Engineer: What is the target, and where is the site?

Analyst: It is an LprI-family lysozyme inhibitor from Rhodanobacter. A nanobody is modelled against its helical surface and adjoining loops. All structures and binding outcomes here are computed, not measured.

Engineer: The target sequence is: MKGKLLSLLATFLVAPALATTPAPVCDIEMQSNQMERGMCAARLYKQADDYLNQLYKQQVKYEVDAKDLRDAQKAWLEYRDKSCAYEAPQSPPDVQGGSDEAEEKYRCLASYTLERARRLEDYIECQSWNGPCISGRASK

The starting nanobody is: QVQLQESGGGLVQAGGSLRLSCAVSGIIFSIYDLYWYRQAPGKQRELVAIISVEGLTFYADSAKGRFTISRDNTKNTVYLQMDNLKPEDTAVYYCNAKDDDARYWGQGTQVTVSS

Structure prediction before any mutation:
């Protein structure tokens, strides 16, 4: 009786899987030249950024007051951008060379952005989960 | 019928500038990535610059800092501004439009840079 009841309660507490990492829109390794690799990387970054924004909007719906989440997200955006400026430096616009710079930049931005998206997925899962949580507060 | 027509080529002295244009008809221009290629005599065709649907630009090493690709969706035209031209830039320049399904080529315009 108790095991059947706990199974039913766990079933009712499973949130819908509304937020899943989208399939990549392109494969960088299948591109035939450095500039097309850069363009693919930029599209993967755009896709990751859109997904992160979806997760952020979803998590905000669970917040009584989203100020701390917003402040954390703003700090993270600055961290990502500075980290990628360090890891994937760009030549000045008037300097010849650097055809691989776009790919390196957007790979970096996409990687950090997907990592942050993973974190927001955990926050969202925590809101629907009836156990220990890595996000700030249990839902009210 | 899809048509890509390059213009603006010609003879220019080293250090000079040219602006290439490619007028496009027969497609919905705004949904295509636009490319400039060039081919020098006896050499393989090489990609020079890309401007994506989103307006992002990408350049070959030899072009970055000297060439600027741009697009005007109201005129269905892609441009290549070429500054500080060198004799090694002498080639036939081709525009190209690509989406997920198709790629279309222009006939090319000759650029000759004298020393």
């Amino acid at each position: 009786m108790k095991g059947k009841l706990l199974s039913l309660l766990a079933t009712f507490l499973v949130a819908p899987a509304l937020a899943t990492t989208p399939a990549p829109v392109c494969d960088i390794e299948m591109q035939s030249n450095q500039m097309e690799r850069g363009m693919c990387a930029a599209r993967l970054y755009k896709q990751a950024d859109d997904y992160l924004n979806q997760l952020y909007k979803q998590q905000v719906k669970y917040e009584v007051d989203a100020k701390d989440l917003r402040d954390a997200q703003k700090a993270w955006l600055e961290y990502r951008d500075k980290s990628c400026a360090y890891e994937a430096p760009q030549s000045p616009p008037d300097v010849q060379g650097g055809s691989d710079e776009a790919e390196e930049k957007y790979r970096c931005l996409a990687s950090y952005t997907l990592e942050r998206a993973r974190r927001l997925e955990d926050y969202i899962e925590c809101q629907s989960w009836n156990g220990p949580c890595i996000s700030g507060r249990a839902s009210k | 019928q899809v048509q890509l027509q390059e213009s603006g080529g010609g003879l220019v002295q080293a250090g000079g500038s040219l602006r290439l244009s490619c007028a496009v008809s027969g497609i919905i221009f705004s949904i295509y990535d636009l490319y400039w290629y060039r081919q020098a005599p006896g050499k393989q065709r090489e990609l020079v610059a890309i401007i994506s649907v989103e307006g992002l630009t990408f350049y070959a090493d030899s072009a970055k800092g000297r060439f600027t690709i741009s697009r005007d969706n109201t005129k269905n035209t892609v441009y290549l501004q070429m500054d500080n031209l060198k004799p090694e830039d002498t080639a036939v320049y081709y525009c190209n439009a690509k989406d997920d399904d198709a790629r279309y080529w222009g006939q090319g315009t000759q650029v000759t840079v004298s020393s």

Numbering runs sequentially along each chain. What does the site offer?

Analyst: The target's helices present hydrophobic Met35 and Met39 alongside charged Glu36 and Arg43. Its loop from Gln96 to Ser99 faces the nanobody's framework.

Engineer: Taking the start as the incumbent, how do tryptophan in place of Ile50 and leucine in place of Phe58 affect affinity?

Analyst: Predicted affinity falls sharply. Both original CDR2 residues lie against the target's Met35, and the variant has no reliable placement. Reshaping this hydrophobic contact may spoil the fit, but neither mutation can be blamed separately.

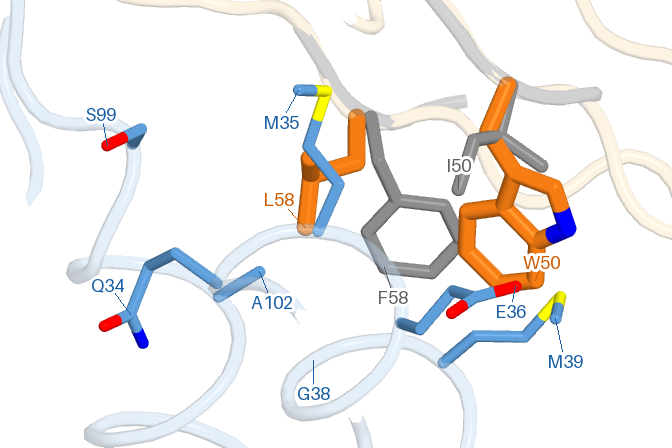
Trp50 and Leu58 overlaid on the earlier pose near target Met35 and Met39, with old side chains gray, new ones orange and target residues blue. Here and below, any dashes link polar atoms that lie close in one sampled model; only those that persist from model to model count as bonds in the text.

Engineer: How does a design with serine in place of Tyr59 bind?

Analyst: More weakly than the incumbent, by prediction. Tyr59 only grazes the target, yet with serine, the binder's Ala60 leaves target Met35 and its Asp61 loses a backbone hydrogen bond to target Gly97. The ring may support this stretch.

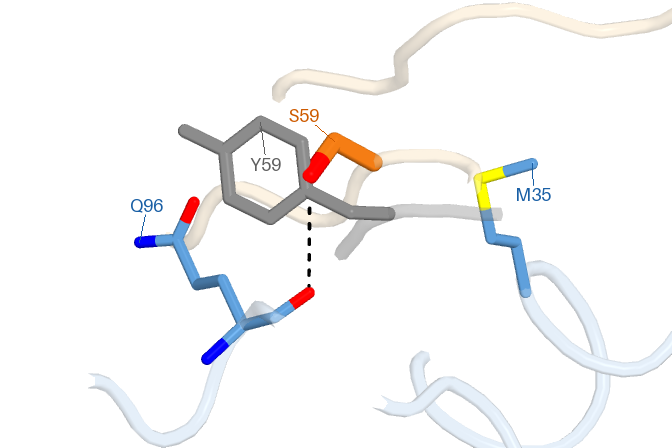
Serine replacing Tyr59, near target Met35 and Gln96.

Engineer: Do threonine in place of Ser52 and aspartate in place of Arg103 make a stronger or weaker binder?

Analyst: A weaker one in the model, with an uncertain pose. Ser52 sits against target Met39, and CDR3's Arg103 pairs with target Glu36. Aspartate could repel that glutamate, though the mutations' effects are not separated.

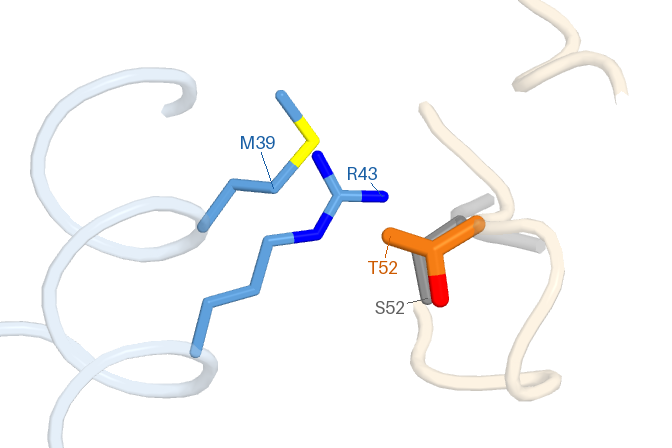
Threonine replacing Ser52, near target Met39 and Arg43.

Engineer: Does leucine in place of Val53 give better affinity?

Analyst: No, predicted affinity is about equal, so the incumbent stays. Either CDR2 side chain just brushes target Arg43, so the extra carbon probably has little to grip.

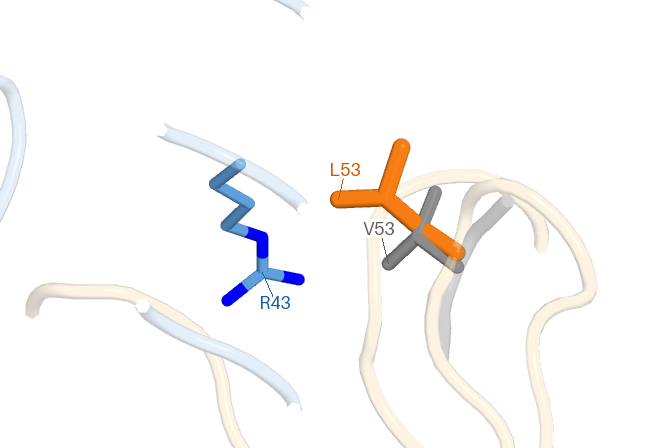
Leucine replacing Val53, beside target Arg43.

Engineer: Is glutamine in place of Glu54 harmful or helpful?

Analyst: Very harmful to predicted binding. In CDR2, Glu54 forms a salt bridge with target Arg43. Glutamine is similar in size but neutral, and the model cannot settle on a pose, suggesting the charge matters.

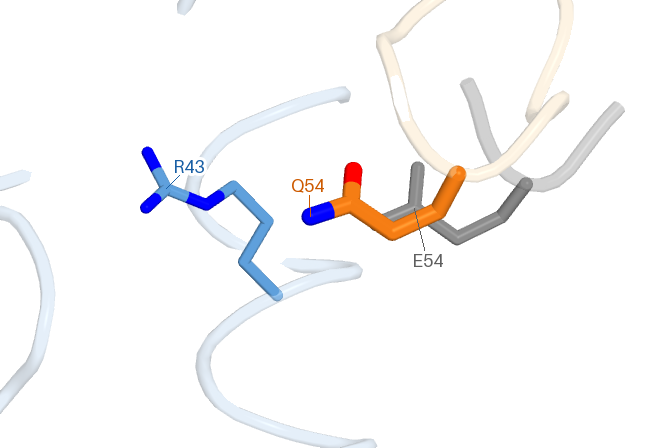
Glutamine replacing Glu54, beside target Arg43.

Engineer: Do aspartate in place of Glu54 and isoleucine in place of Phe58 tighten or loosen the complex?

Analyst: They loosen the modelled complex and leave its arrangement unclear. Aspartate keeps the charge but has less reach toward target Arg43, while isoleucine lacks the flat ring that covers the target's methionines. Either could be responsible.

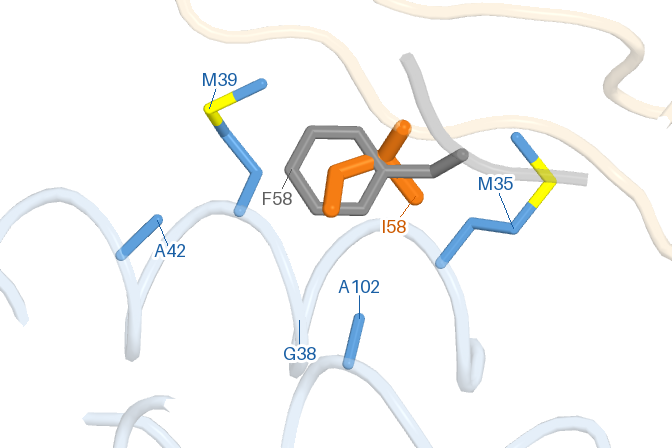
Isoleucine replacing Phe58, near target Met35, Gly38, Met39 and Ala102.

Engineer: What is the effect of tyrosine in place of Phe58?

Analyst: Predicted affinity drops steeply, and no trustworthy pose emerges. Phe58 nestles among the target's Met35, Gly38, Met39 and Ala102. Tyrosine adds only a hydroxyl, so this nonpolar hollow probably lacks room for it or a hydrogen-bond partner.

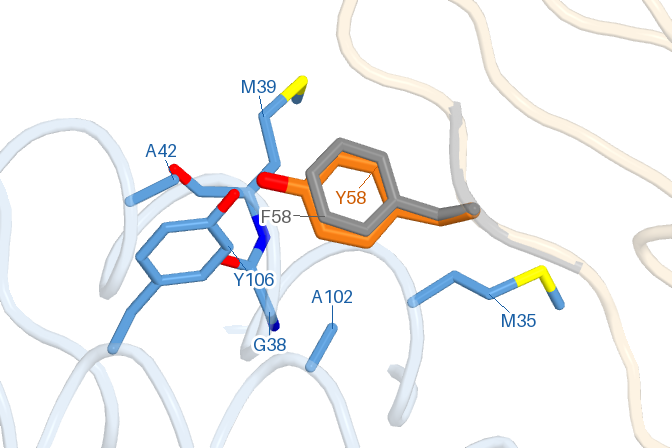
Tyr58 overlaid on the earlier pose, among target Met35, Gly38, Met39 and Ala102.

Engineer: How does asparagine in place of Asp99 compare with the incumbent?

Analyst: It is predicted to bind more tightly and becomes the incumbent. Neither residue at this CDR3 position keeps a steady hold on the target, so contacts do not explain the gain. Removing a negative charge might act indirectly.

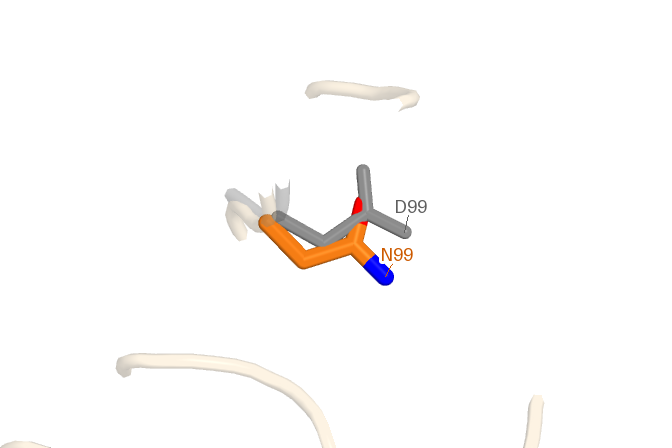
Asparagine replacing Asp99, with no target residue close enough to draw.

Engineer: Is the design with valine in place of Asp33 stronger or weaker?

Analyst: Weaker, the model predicts. CDR1's Asp33 touches target Met39 and forms a salt bridge with target Arg43. Valine keeps only the methionine contact, and the binder's Glu54 loses its own bridge too. The acids seem to hold the arginine cooperatively.

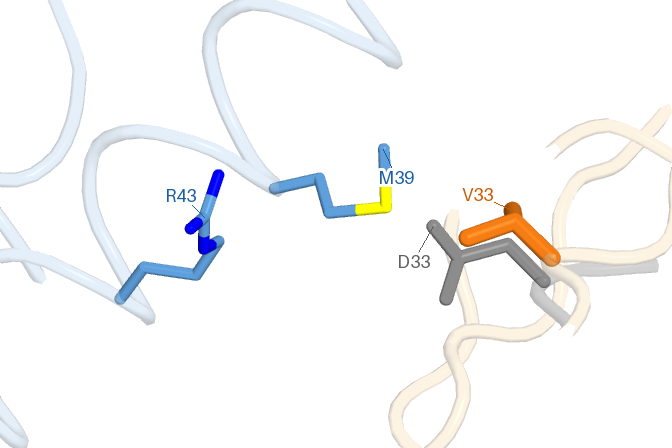
Valine replacing Asp33, near target Met39 and Arg43.

Engineer: Does proline in place of Thr57 improve affinity?

Analyst: Yes, predicted affinity is better, and the new incumbent carries Pro57 with Asn99. Neither threonine nor proline makes a lasting target contact. Proline restricts the backbone and might steady CDR2 beside Phe58, but that is inference.

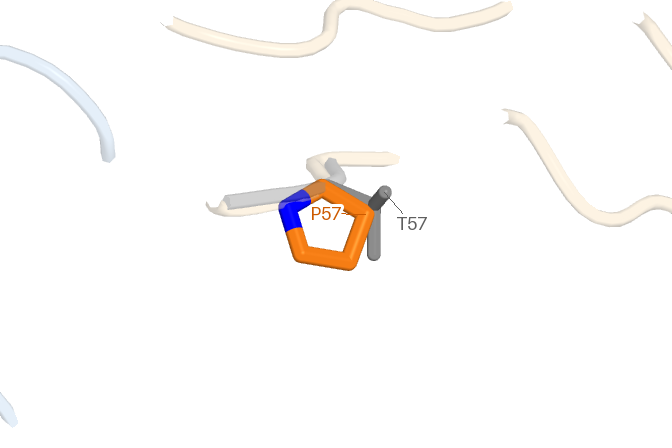
Proline replacing Thr57, with no target residue close enough to draw.

Engineer: Do tryptophan in place of Asp33 and leucine in place of Phe58 help or harm?

Analyst: They harm predicted binding severely, leaving no dependable pose. The design gives up both an acid facing target Arg43 and the ring in the nonpolar hollow. Their shares of the loss are unknown.

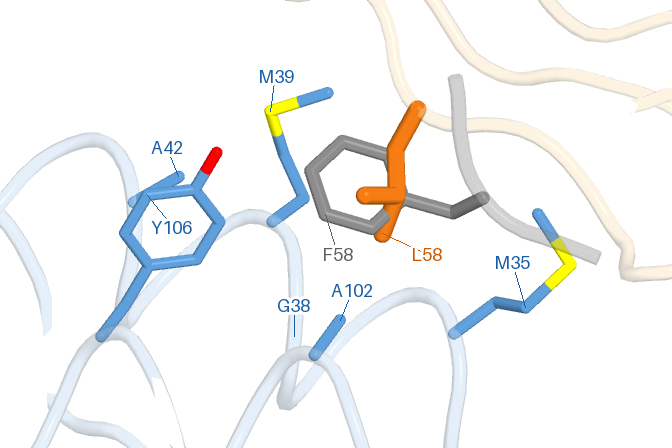
Leucine replacing Phe58, near target Met35, Gly38, Met39 and Ala102.

Engineer: Does phenylalanine in place of Leu56 tighten or loosen the complex?

Analyst: It loosens the computed complex. In CDR2, Leu56 skims target Ala42 and Tyr106, while phenylalanine presses on Ala42. However, the binder's Ile50 loses touch with target Glu36, and its Lys64 stops resting against target Gly97. The larger ring may shift the whole fit.

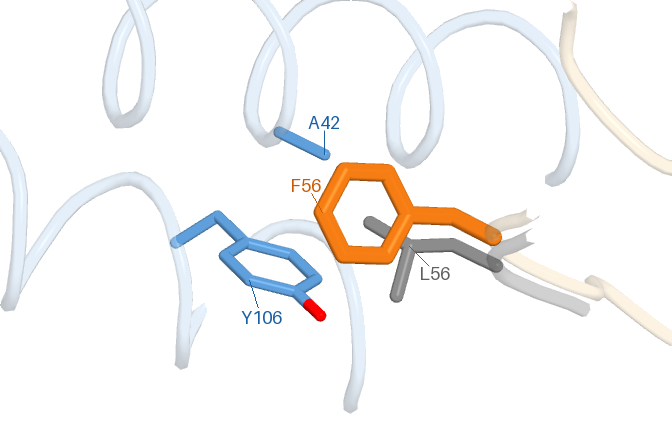
Phenylalanine replacing Leu56, near target Ala42 and Tyr106.

Engineer: What do glutamate in place of Asp33 and methionine in place of Arg103 do to affinity?

Analyst: Predicted affinity decreases. Glu33 still meets target Met39, but neither it nor the binder's Glu54 bridges to target Arg43. Met103 also loses what is by now a faint contact with target Glu36. The longer acid may fit poorly, though its effect is not isolated.

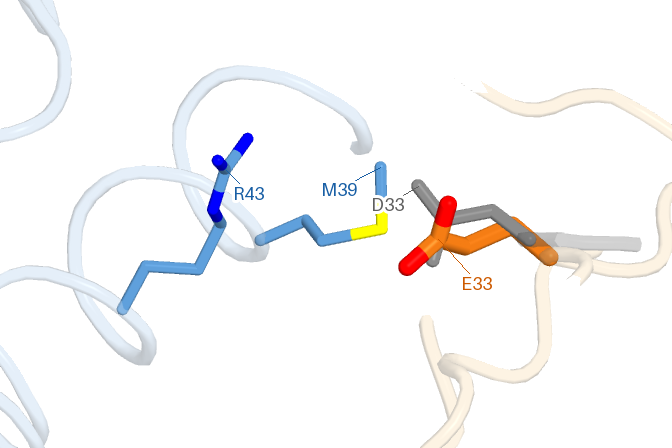
Glutamate replacing Asp33, near target Met39 and Arg43.

Engineer: How does a design with methionine in place of Leu34 and serine in place of Val53 bind?

Analyst: More tightly in the prediction, so both mutations join the incumbent. CDR1 position 34 has no persistent target contact either way, and serine, like valine, only grazes target Arg43. The contacts neither explain the gain nor show which mutation provides it.

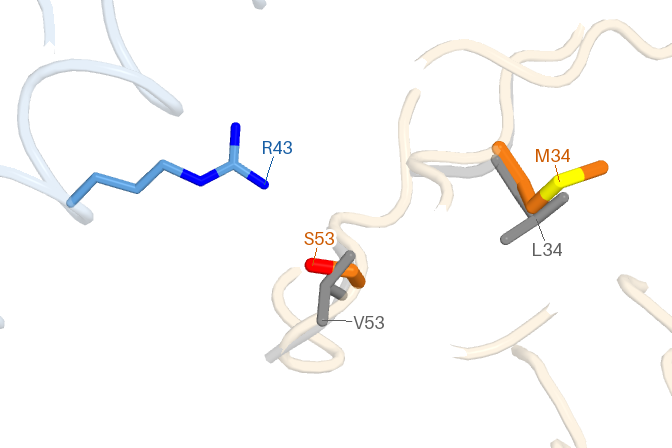
Methionine replacing Leu34 and serine replacing Val53, with target Arg43.

Engineer: Does threonine in place of Ser52, on its own, give a stronger or weaker binder?

Analyst: A much weaker one, by prediction. Threonine keeps serine's contact with target Met39 and adds one with Arg43, but the binder's Ile50 comes away from Met39. The extra methyl may crowd this spot, so a new contact need not be a benefit.

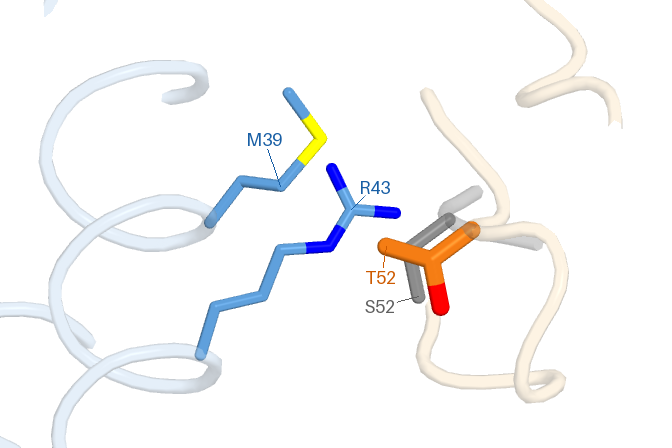
Threonine replacing Ser52, beside target Met39 and Arg43.

Engineer: Do tryptophan in place of Asp33 and alanine in place of Ser53 give better affinity?

Analyst: No, predicted affinity is far poorer, and the pose is unresolved. Ser53 is marginal to the interface, whereas tryptophan puts a bulky, neutral ring where Asp33 pairs with target Arg43. That makes tryptophan the likelier cause, without proving it.

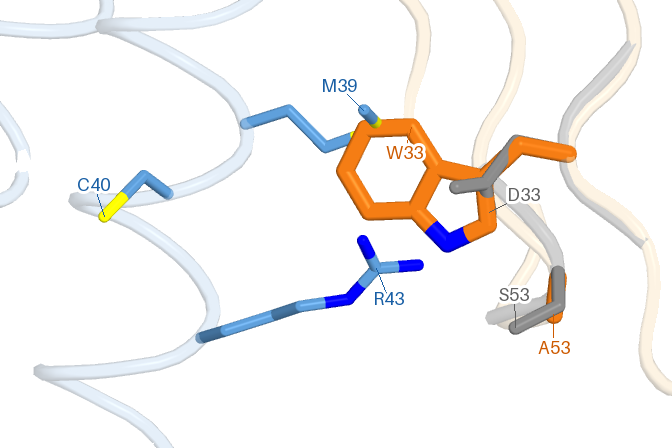
Trp33 and Ala53 overlaid on the earlier pose, near target Met39 and Arg43.

Engineer: Which design comes out best overall?

Analyst: The one carrying Met34, Ser53, Pro57 and Asn99. It is predicted to bind far better than the start, with a confidently modelled interface, although none of these residues makes a firm target contact.

Its sequence is: QVQLQESGGGLVQAGGSLRLSCAVSGIIFSIYDMYWYRQAPGKQRELVAIISSEGLPFYADSAKGRFTISRDNTKNTVYLQMDNLKPEDTAVYYCNAKNDDARYWGQGTQVTVSS

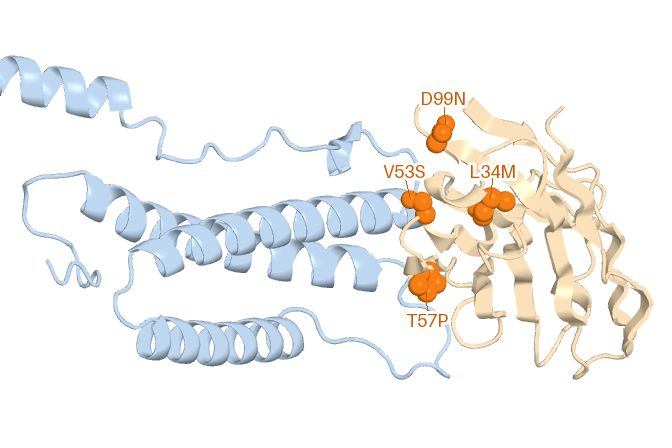
The final complex, with the target pale blue, the binder pale orange and side chains that differ from the start as orange spheres.

Engineer: What does this target want from a binder?

Analyst: The predictions favor a close nonpolar fit around the target's Met35 and Met39, supplied by the binder's Phe58, Ile50, Leu47 and Ala60, with a small serine at 52. Target Arg43 wants acidic partners, specifically the binder's Asp33 and Glu54.

In the final model, target Glu36 takes a hydrogen bond from the binder's Tyr35 and a salt bridge from its Lys98. The framework's Asp61 and Lys64 hydrogen-bond to the target loop around Gly97, and Lys64 also pairs with target Glu101, though these binder positions are untested.

The predictions argue against neutralizing binder position 33 or 54, adding a hydroxyl at 58, enlarging 52 or 56, or shrinking Tyr59 to serine. They favor keeping the central contacts intact and varying the residues around them.